# Reshaping a nanobody interface against a bacterial A/B barrel protein

The target was a bacterial Stress responsive A/B Barrel Domain protein.

Target sequence: MPATPSLRHVVLFAFKSDASQEAVDAVVADFGRLPAEIPVIAAYEWGTNVSPEGLNQGFTHCFTLTFASDADRDAYLVHPAHQRFVSTLGSCLERSLVVDYWTRP

Starting nanobody, numbered sequentially along the chain: EVQLVESGGGLVQPGRSLTLSCAASGFTVSKYIMGWYRQAPGKQRELVAAIRGDTTWYADSVKGRFTISRDNAKNSIYLQMNSLRPEDTALYYCARIAYVGILLDYVWGQGTQVTVSS

Folding the sequences together gives this model.
């Protein structure tokens, strides 16, 4: 039987050139606290770009969240912990890129 | 012009019910995250309930008592408040919540007062 698809929420961050390492590290730490605060996050992982191809377009950090459903993803988006996290990003983040997709067999 | 107009607040006794309404103009409510916030005297404004598509979220303090809903034909959202308690006393705001890039963009109504008191 086919597995039930999951919803992936993939977030790429490009930080301002003048963002301190401390500010960048704080964003990573803050994002990493969300799974404990927002139970609908079924899985969470992150990392920094190690691709040698030079095609990352300034995006250095990738965060991948897994949700069981689009309803769970929507609950995450409206959750106060997520809103609070987003409200802190404008001082150090240059750009973000977000892709949501259903997993395929 | 984007506007949100709340109505339905008032003075009610504990245990009673009240329905708040929020009529939106200048945009389509079904295309956005919509929410009810409240602010009690001396407290920070807090999200009470939110709706996006068919998904709702509720603060723990109101789960099971409050229900948010949307009427697309009237371009409105509602908050049904049952089993009201004195701690529900607050100014209630309707809000449109949008993520614009990495920023939150809020549109607020003027608020409607709910007072729960003997």
């Amino acid at each position: 039987m086919p597995a039930t698809p999951s919803l992936r929420h993939v977030v790429l961050f490009a930080f301002k050139s003048d963002a301190s390492q401390e500010a960048v590290d704080a964003v990573v730490a803050d994002f990493g606290r969300l799974p404990a605060e927002i139970p609908v996050i079924a899985a969470y992982e992150w990392g920094t770009n190690v691709s040698p191809e030079g095609l990352n377009q300034g995006f250095t950090h990738c965060f991948t969240l897994t949700f069981a459903s689009d309803a769970d993803r929507d609950a995450y988006l409206v959750h106060p912990a997520h809103q609070r996290f987003v409200s802190t990003l404008g001082s150090c983040l240059e750009r973000s890129l977000v892709v949501d997709y259903w997993t395929r067999p | 012009e984007v506007q949100l107009v709340e109505s339905g607040g008032g003075l009610v006794q504990p245990g009673r019910s009240l329905t708040l309404s929020c009529a939106a103009s200048g945009f389509t409510v079904s295309k956005y995250i919509m929410g009810w916030y409240r602010q009690a005297p001396g407290k920070q404004r807090e999200l009470v309930a939110a709706i996006r598509g068919d998904t709702t979220w509720y603060a723990d303090s109101v789960k099971g008592r409050f229900t948010i809903s949307r009427d697309n034909a009237k371009n409105s959202i509602y908050l049904q408040m049952n089993s009201l308690r004195p701690e529900d006393t607050a100014l209630y705001y309707c809000a449109r919540i949008a993520y614009v890039g990495i920023l939150l963009d809020y549109v607020w109504g003027q608020g409607t007062q709910v007072t729960v008191s003997s």

All structures and binding effects described here were computed with a model, not measured.

## The CDR loops against the target's helices

The first variant was I33V/L104F. In the nanobody, Ile33 of CDR1 had rested on target Leu77 and Val78, and Leu104 of CDR3 on target Gln83, Val86 and Ser87. The variant scored far below the starting design, and no reliable pose emerged. Shortening one side chain may have left a gap, or the added ring may have crowded the helix.

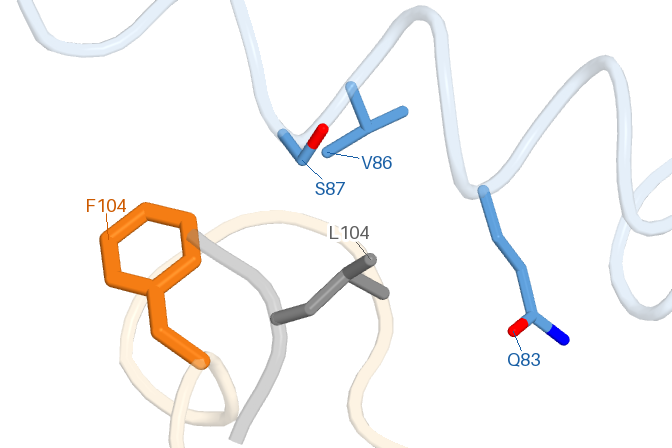
L104F laid onto the earlier pose beside target Gln83, Val86 and Ser87, with the old side chain gray, the new one orange and target residues blue. Each close-up shows one of several predicted models, with close polar atoms joined by dashes; the text counts only contacts that most of the models share.

T55V/W57E changed CDR2, where Thr55 had touched target Asp74 and Ala75, and Trp57 had covered target Val78 and Pro80. The modelled interaction became much weaker, and the nanobody's placement was uncertain. Trading a broad ring for a charge on a nonpolar patch was a plausible cost.

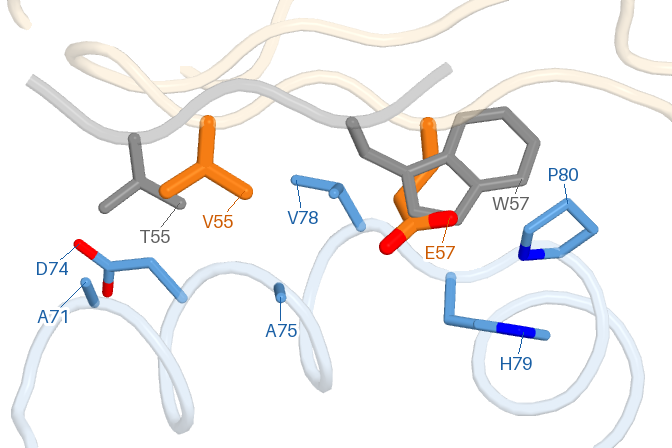
T55V/W57E near target Asp74, Ala75, Val78 and Pro80.

T55V/Y106D paired the same replacement at Thr55 with one at Tyr106, a CDR3 residue hydrogen-bonded to target Gln83. The modelled interface deteriorated sharply, leaving no dependable pose. Aspartate may have been too short to fill the tyrosine's place, although neither replacement was tested alone.

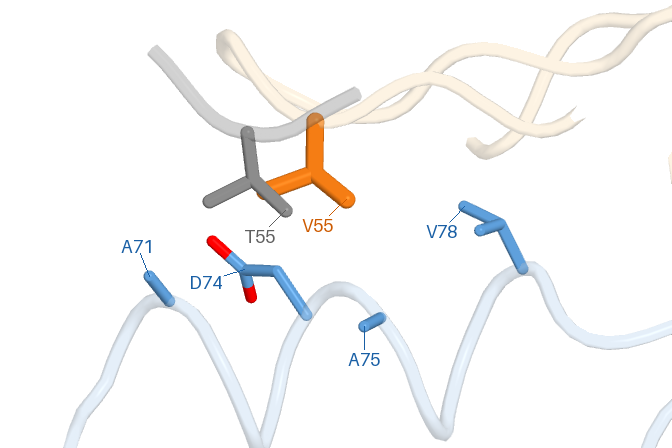
T55V beside target Ala71, Asp74, Ala75 and Val78.

G53R/L103G altered two peripheral residues. Gly53 in CDR2 had no lasting target contact, and Leu103 in CDR3 only grazed target Val86 and Gly90. This variant scored far above the starting design and became the running best.

Arg53 lightly touched target Asp74, and Gly103 brushed Val86. Elsewhere, the backbone of binder Gly101 gained a hydrogen bond to target Ser96 and binder Ile102 reached target Glu94, while binder Ala50 eased off Val78. Glycine may have let CDR3 settle against the target's strand, and arginine may have suited the acidic surface nearby, but their shares could not be separated.

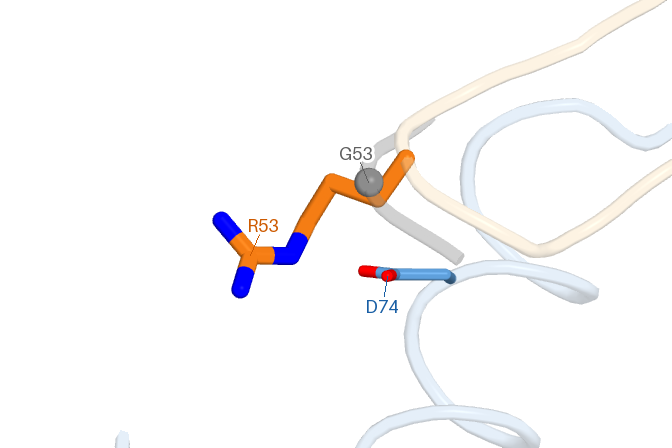
G53R beside target Asp74.

## Around target Gln83 and Asp74

Y106H replaced only the tyrosine that bonded to target Gln83. The modelled interaction grew much weaker than in the running best, and no pose could be trusted. Histidine is also aromatic and able to hydrogen-bond, so the position seemed to need something more specific, perhaps tyrosine's size.

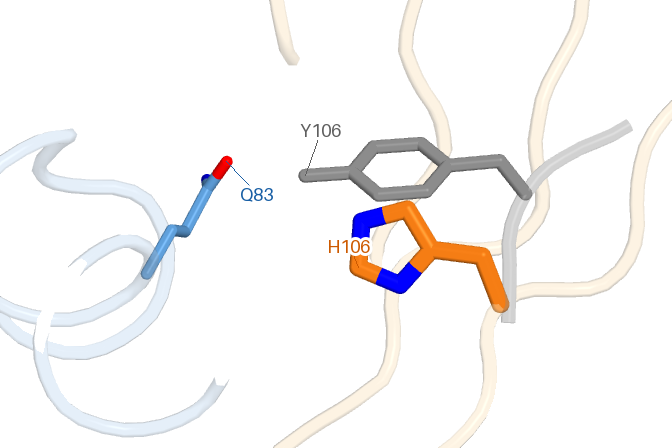
Y106H beside target Gln83.

In R53A/I97L, the outgoing Arg53 had grazed target Asp74, and Ile97 of CDR3 had leaned on target Gln83. The variant scored below the running best. Both new residues kept those contacts, and binder Arg52 added one with target Leu77, so the contacts did not explain the decline. Losing a positive charge near Asp74 may have contributed.

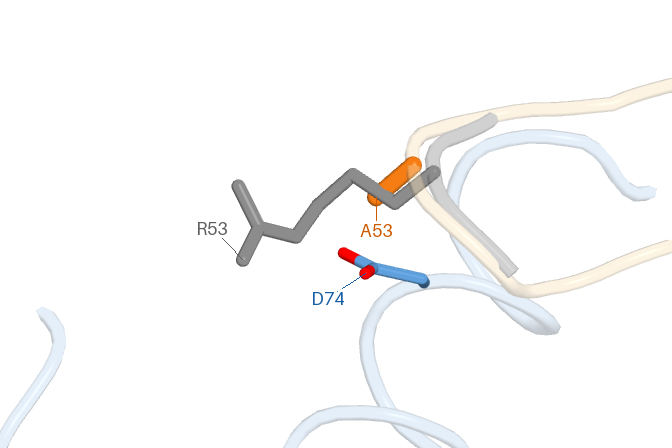
R53A beside target Asp74.

R52E/Y99M came next. Arg52 in CDR2 had formed a salt bridge with target Asp74. Tyr99 in CDR3 had nestled among target Leu77, His82 and Val86, hydrogen-bonding to His82 and the Leu77 backbone. The modelled interface deteriorated greatly, with no credible pose. Glutamate would be expected to repel Asp74, and methionine lacked the hydroxyl for tyrosine's bonds, so either could have been responsible.

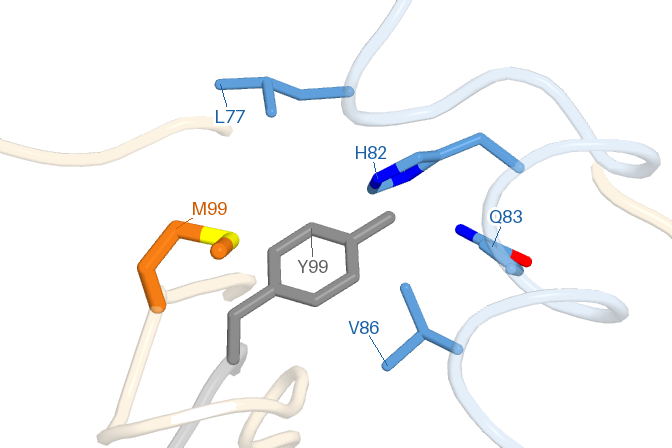
Y99M among target Leu77, His82, Gln83 and Val86.

A50I/T55W enlarged two CDR2 residues: Ala50, which just reached target Val78, and Thr55, which lay against target Asp74 and Ala75. It scored far below the running best and could not be placed with confidence. There was probably too little room for one or both larger side chains.

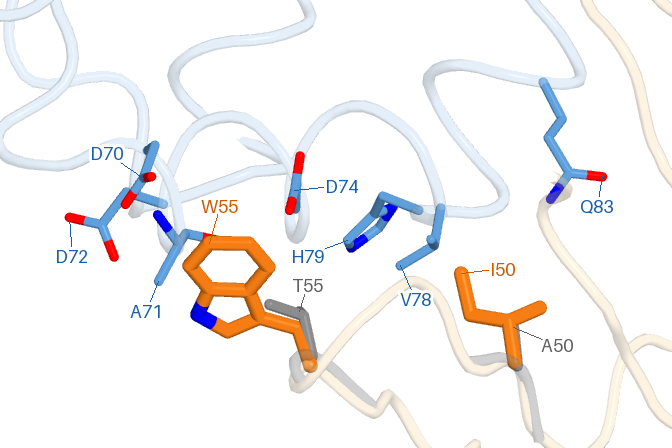
A50I/T55W laid onto the earlier pose, near target Asp70, Ala71, Asp74, Val78 and Gln83.

L104I moved a branch in the side chain lying on target Gln83, Val86 and Ser87. The modelled interaction became stronger, and the replacement joined G53R/L103G in the running best. Ile104 packed against Gln83 and Val86 without gaining a partner. Branching nearer the backbone may have steadied the loop, though the contacts alone gave no explanation.

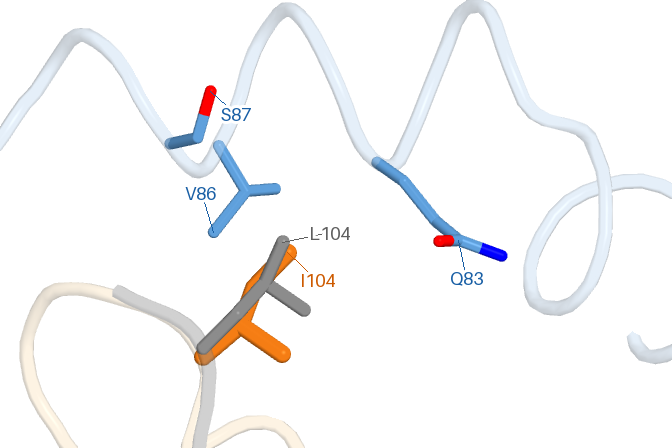
L104I against target Gln83, Val86 and Ser87.

## CDR2 and the patch at target Pro80

R52W/W57R exchanged the residue types at two binder positions. Arg52 had paired with target Asp74, and Trp57 by now rested on target Pro80. The variant scored far below the running best, with its pose unresolved. The loop's overall composition was unchanged, which suggested that the locations of the ring and the charge mattered.

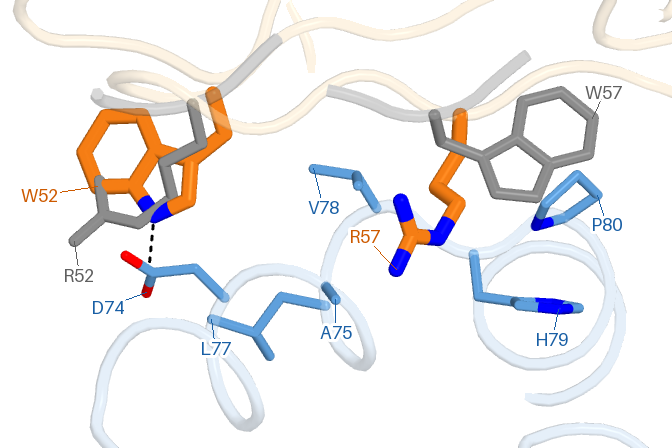
R52W/W57R near target Asp74, Leu77, Val78 and Pro80.

W57E/Y106I removed both the ring on target Pro80 and the hydroxyl bonded to target Gln83. The modelled interaction weakened greatly. Glu57 lay against target Ala75, Val78 and His79 instead, while Ile106 made no stable contact. Binder Tyr99 also lost its packing on target Leu77, and Ile104 lost Val86, hinting at a wider shift.

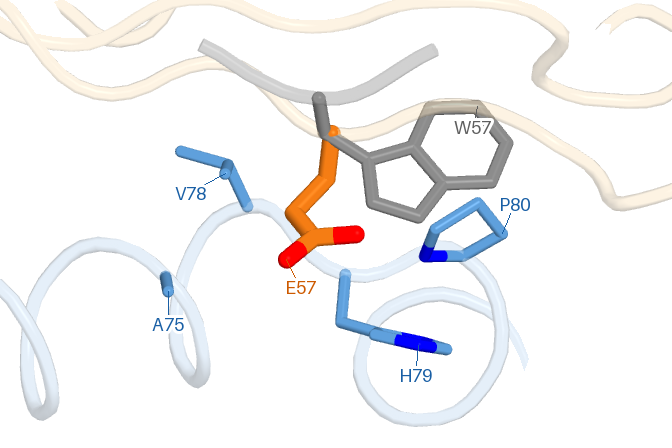
W57E, from W57E/Y106I, beside target Ala75, Val78, His79 and Pro80.

W57E alone then isolated the loss of the ring over Pro80. Again the modelled interface deteriorated sharply. Glu57 met the same target residues as before, and several gains elsewhere, including a backbone hydrogen bond from binder Ile102 to target Gly90, did not compensate. Aromatic faces stack well on proline, and a flexible acid was probably a poor substitute.

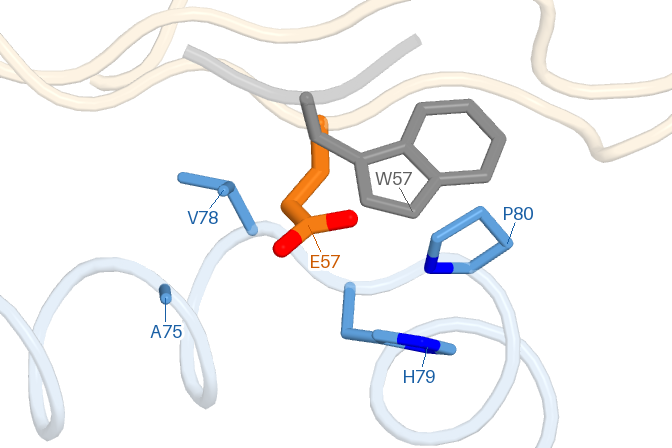
W57E beside target Ala75, Val78, His79 and Pro80.

T55V/W57E was tried again on the current running best, where Thr55 touched target Asp74 and Ala75, and Trp57 touched Pro80. It scored below the running best, though less severely than W57E alone. Val55 kept threonine's partners and added target Ala71, while Glu57 still missed Pro80. The extra packing may have softened the loss, but valine was never tested by itself.

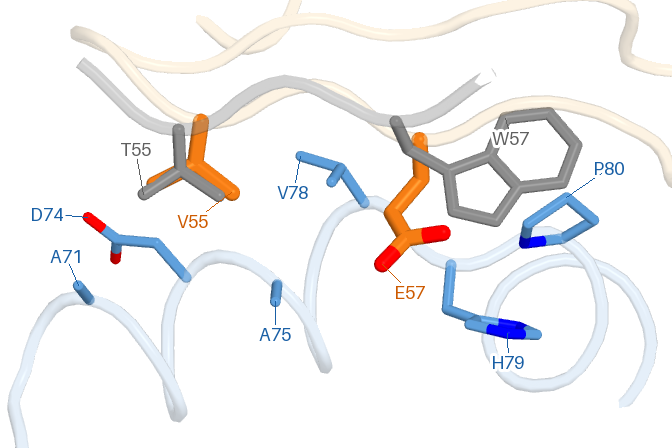
T55V/W57E near target Ala71, Asp74, Ala75, Val78, His79 and Pro80.

## From target Leu77 to Gln83

R52L/T56A replaced the arginine bridged to target Asp74, along with a CDR2 threonine that had no persistent target contact. The modelled interface improved, and both replacements were carried into the running best. Leu52 packed against target Asp74, Leu77 and Val78, Ala56 stayed clear of the target, and binder Ile102 gained the backbone bond to target Gly90. Nonpolar packing plausibly outweighed the salt bridge, since exposed charges are already well satisfied by water. An indirect effect of Ala56 remained possible.

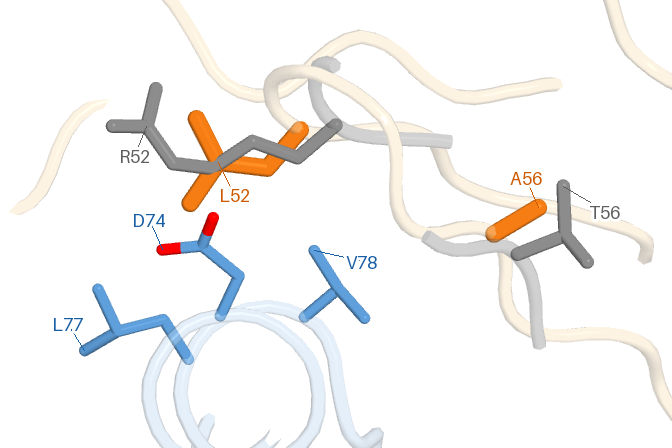
R52L/T56A with target Asp74, Leu77 and Val78.

Y99R changed the tyrosine that sat among target Leu77, His82, Gln83 and Val86 and hydrogen-bonded to the first two. The modelled interaction got weaker. Arg99 retained only Val86, and CDR3 lost its backbone bonds to target Gly90 and Ser96. The tyrosine therefore seemed to position the loop as well as fill its own site.

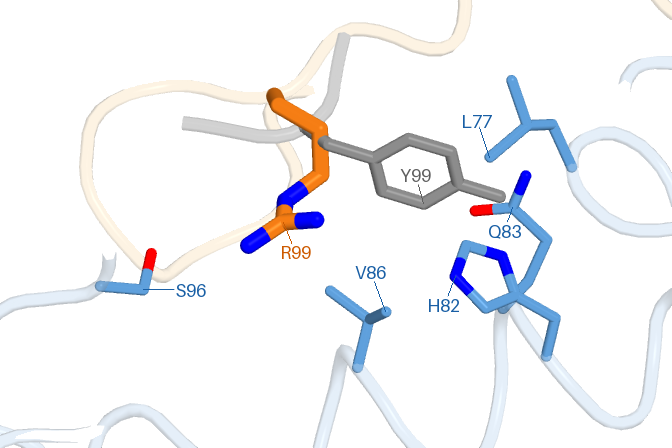
Y99R with target Leu77, His82, Gln83, Val86 and Ser96.

Y106N replaced a tyrosine that by this stage only skimmed target Gln83. The variant scored far below the running best. Asn106 had no steady partner, and other contacts disappeared: binder Leu47 left target Pro80, Leu52 left Val78, and Tyr99 lost its bond to the Leu77 backbone. Together with the earlier variants here, this suggested that Tyr106 supported the overall binding geometry beyond its direct contact.

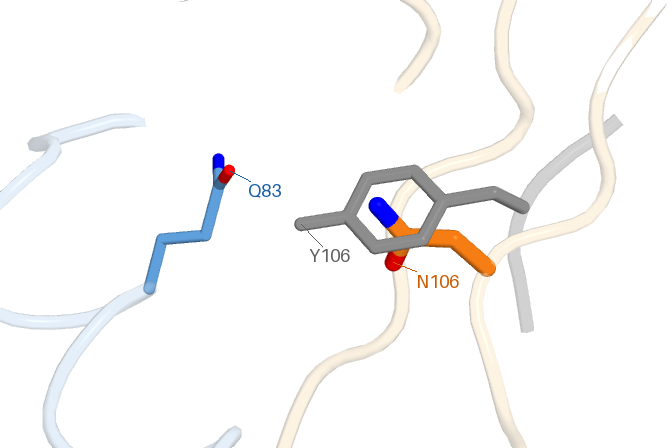
Y106N beside target Gln83.

## The acidic edge at target Asp70 and Asp74

R53H altered an arginine that now formed salt bridges with target Asp70 and Asp74, while lying near the like charge of target Arg73. The modelled interaction was essentially unchanged, and the running best kept Arg53. His53 packed against Asp74 and hydrogen-bonded to it. That bond, with less repulsion from Arg73, may have balanced the lost bridges.

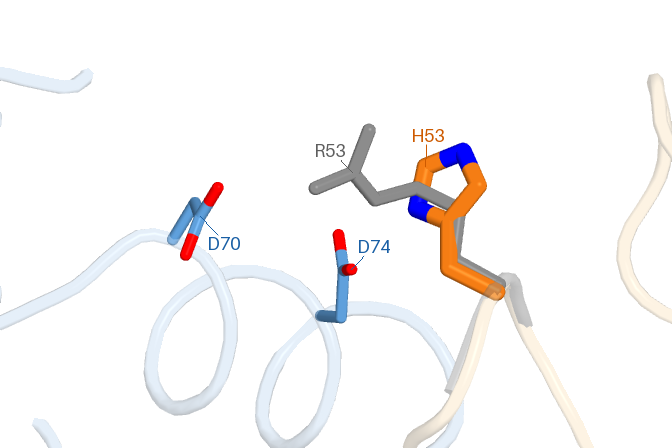
R53H beside target Asp70 and Asp74.

L52W/R53K changed the leucine on target Asp74, Leu77 and Val78, and the arginine bridging the two aspartates. The variant scored below the running best. Trp52 hydrogen-bonded to Asp74 and kept Val78 but lost Leu77, while Lys53 hardly reached Asp74. Lysine's compact charged tip may have been unable to span both acids, or the bulky neighbour may have displaced it.

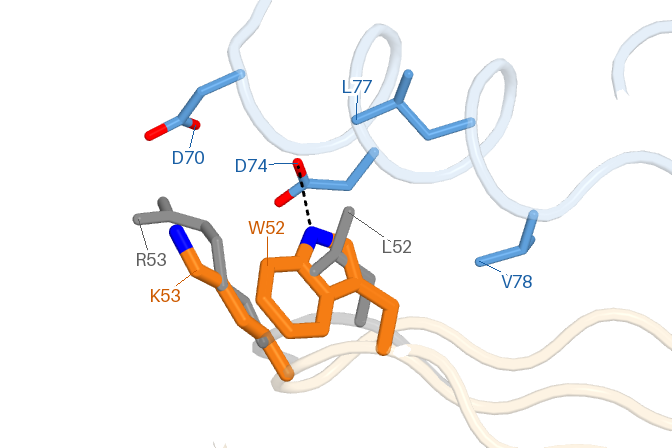
L52W/R53K near target Asp70, Asp74, Leu77 and Val78.

## The whole interface

The overall best design carried R52L/G53R/T56A/L103G/L104I. It scored far above the starting design, with a confidently predicted interface.

Final sequence: EVQLVESGGGLVQPGRSLTLSCAASGFTVSKYIMGWYRQAPGKQRELVAAILRDTAWYADSVKGRFTISRDNAKNSIYLQMNSLRPEDTALYYCARIAYVGIGIDYVWGQGTQVTVSS

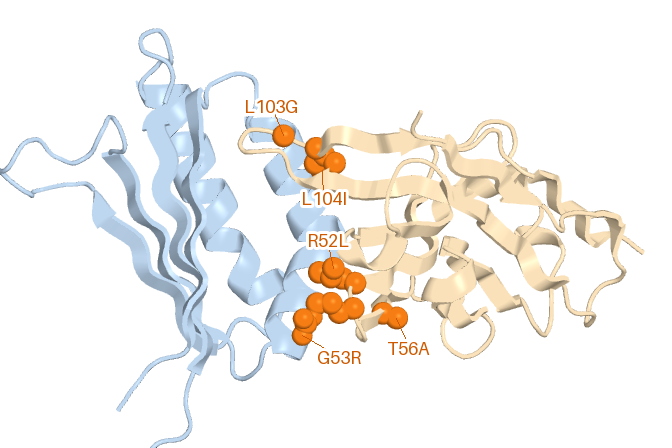
The final complex, with the target pale blue, the binder pale orange and the side chains that differ from the start as orange spheres.

The predictions favored a binder that covered the target's helical surface with closely fitting nonpolar and aromatic side chains. Ile33 and Leu52 lay on target Leu77 and Val78, Trp57 and Leu47 on Pro80, and Ile104 on Gln83, Val86 and, in the final model, Ser87. Tyr99 supplied both packing and hydrogen bonds, while Tyr37 and Ile97 met target Gln83.

At the edges, the predictions favored arginine or histidine at binder position 53, facing the acidic patch. They also favored a CDR3 that could make backbone bonds to target Gly90 and Ser96, seen in designs with Gly103. They argued against an acid at position 57, against replacing Tyr99 or Tyr106, and, less certainly because the replacements came in pairs, against extra bulk at positions 50, 52, 55 and 104.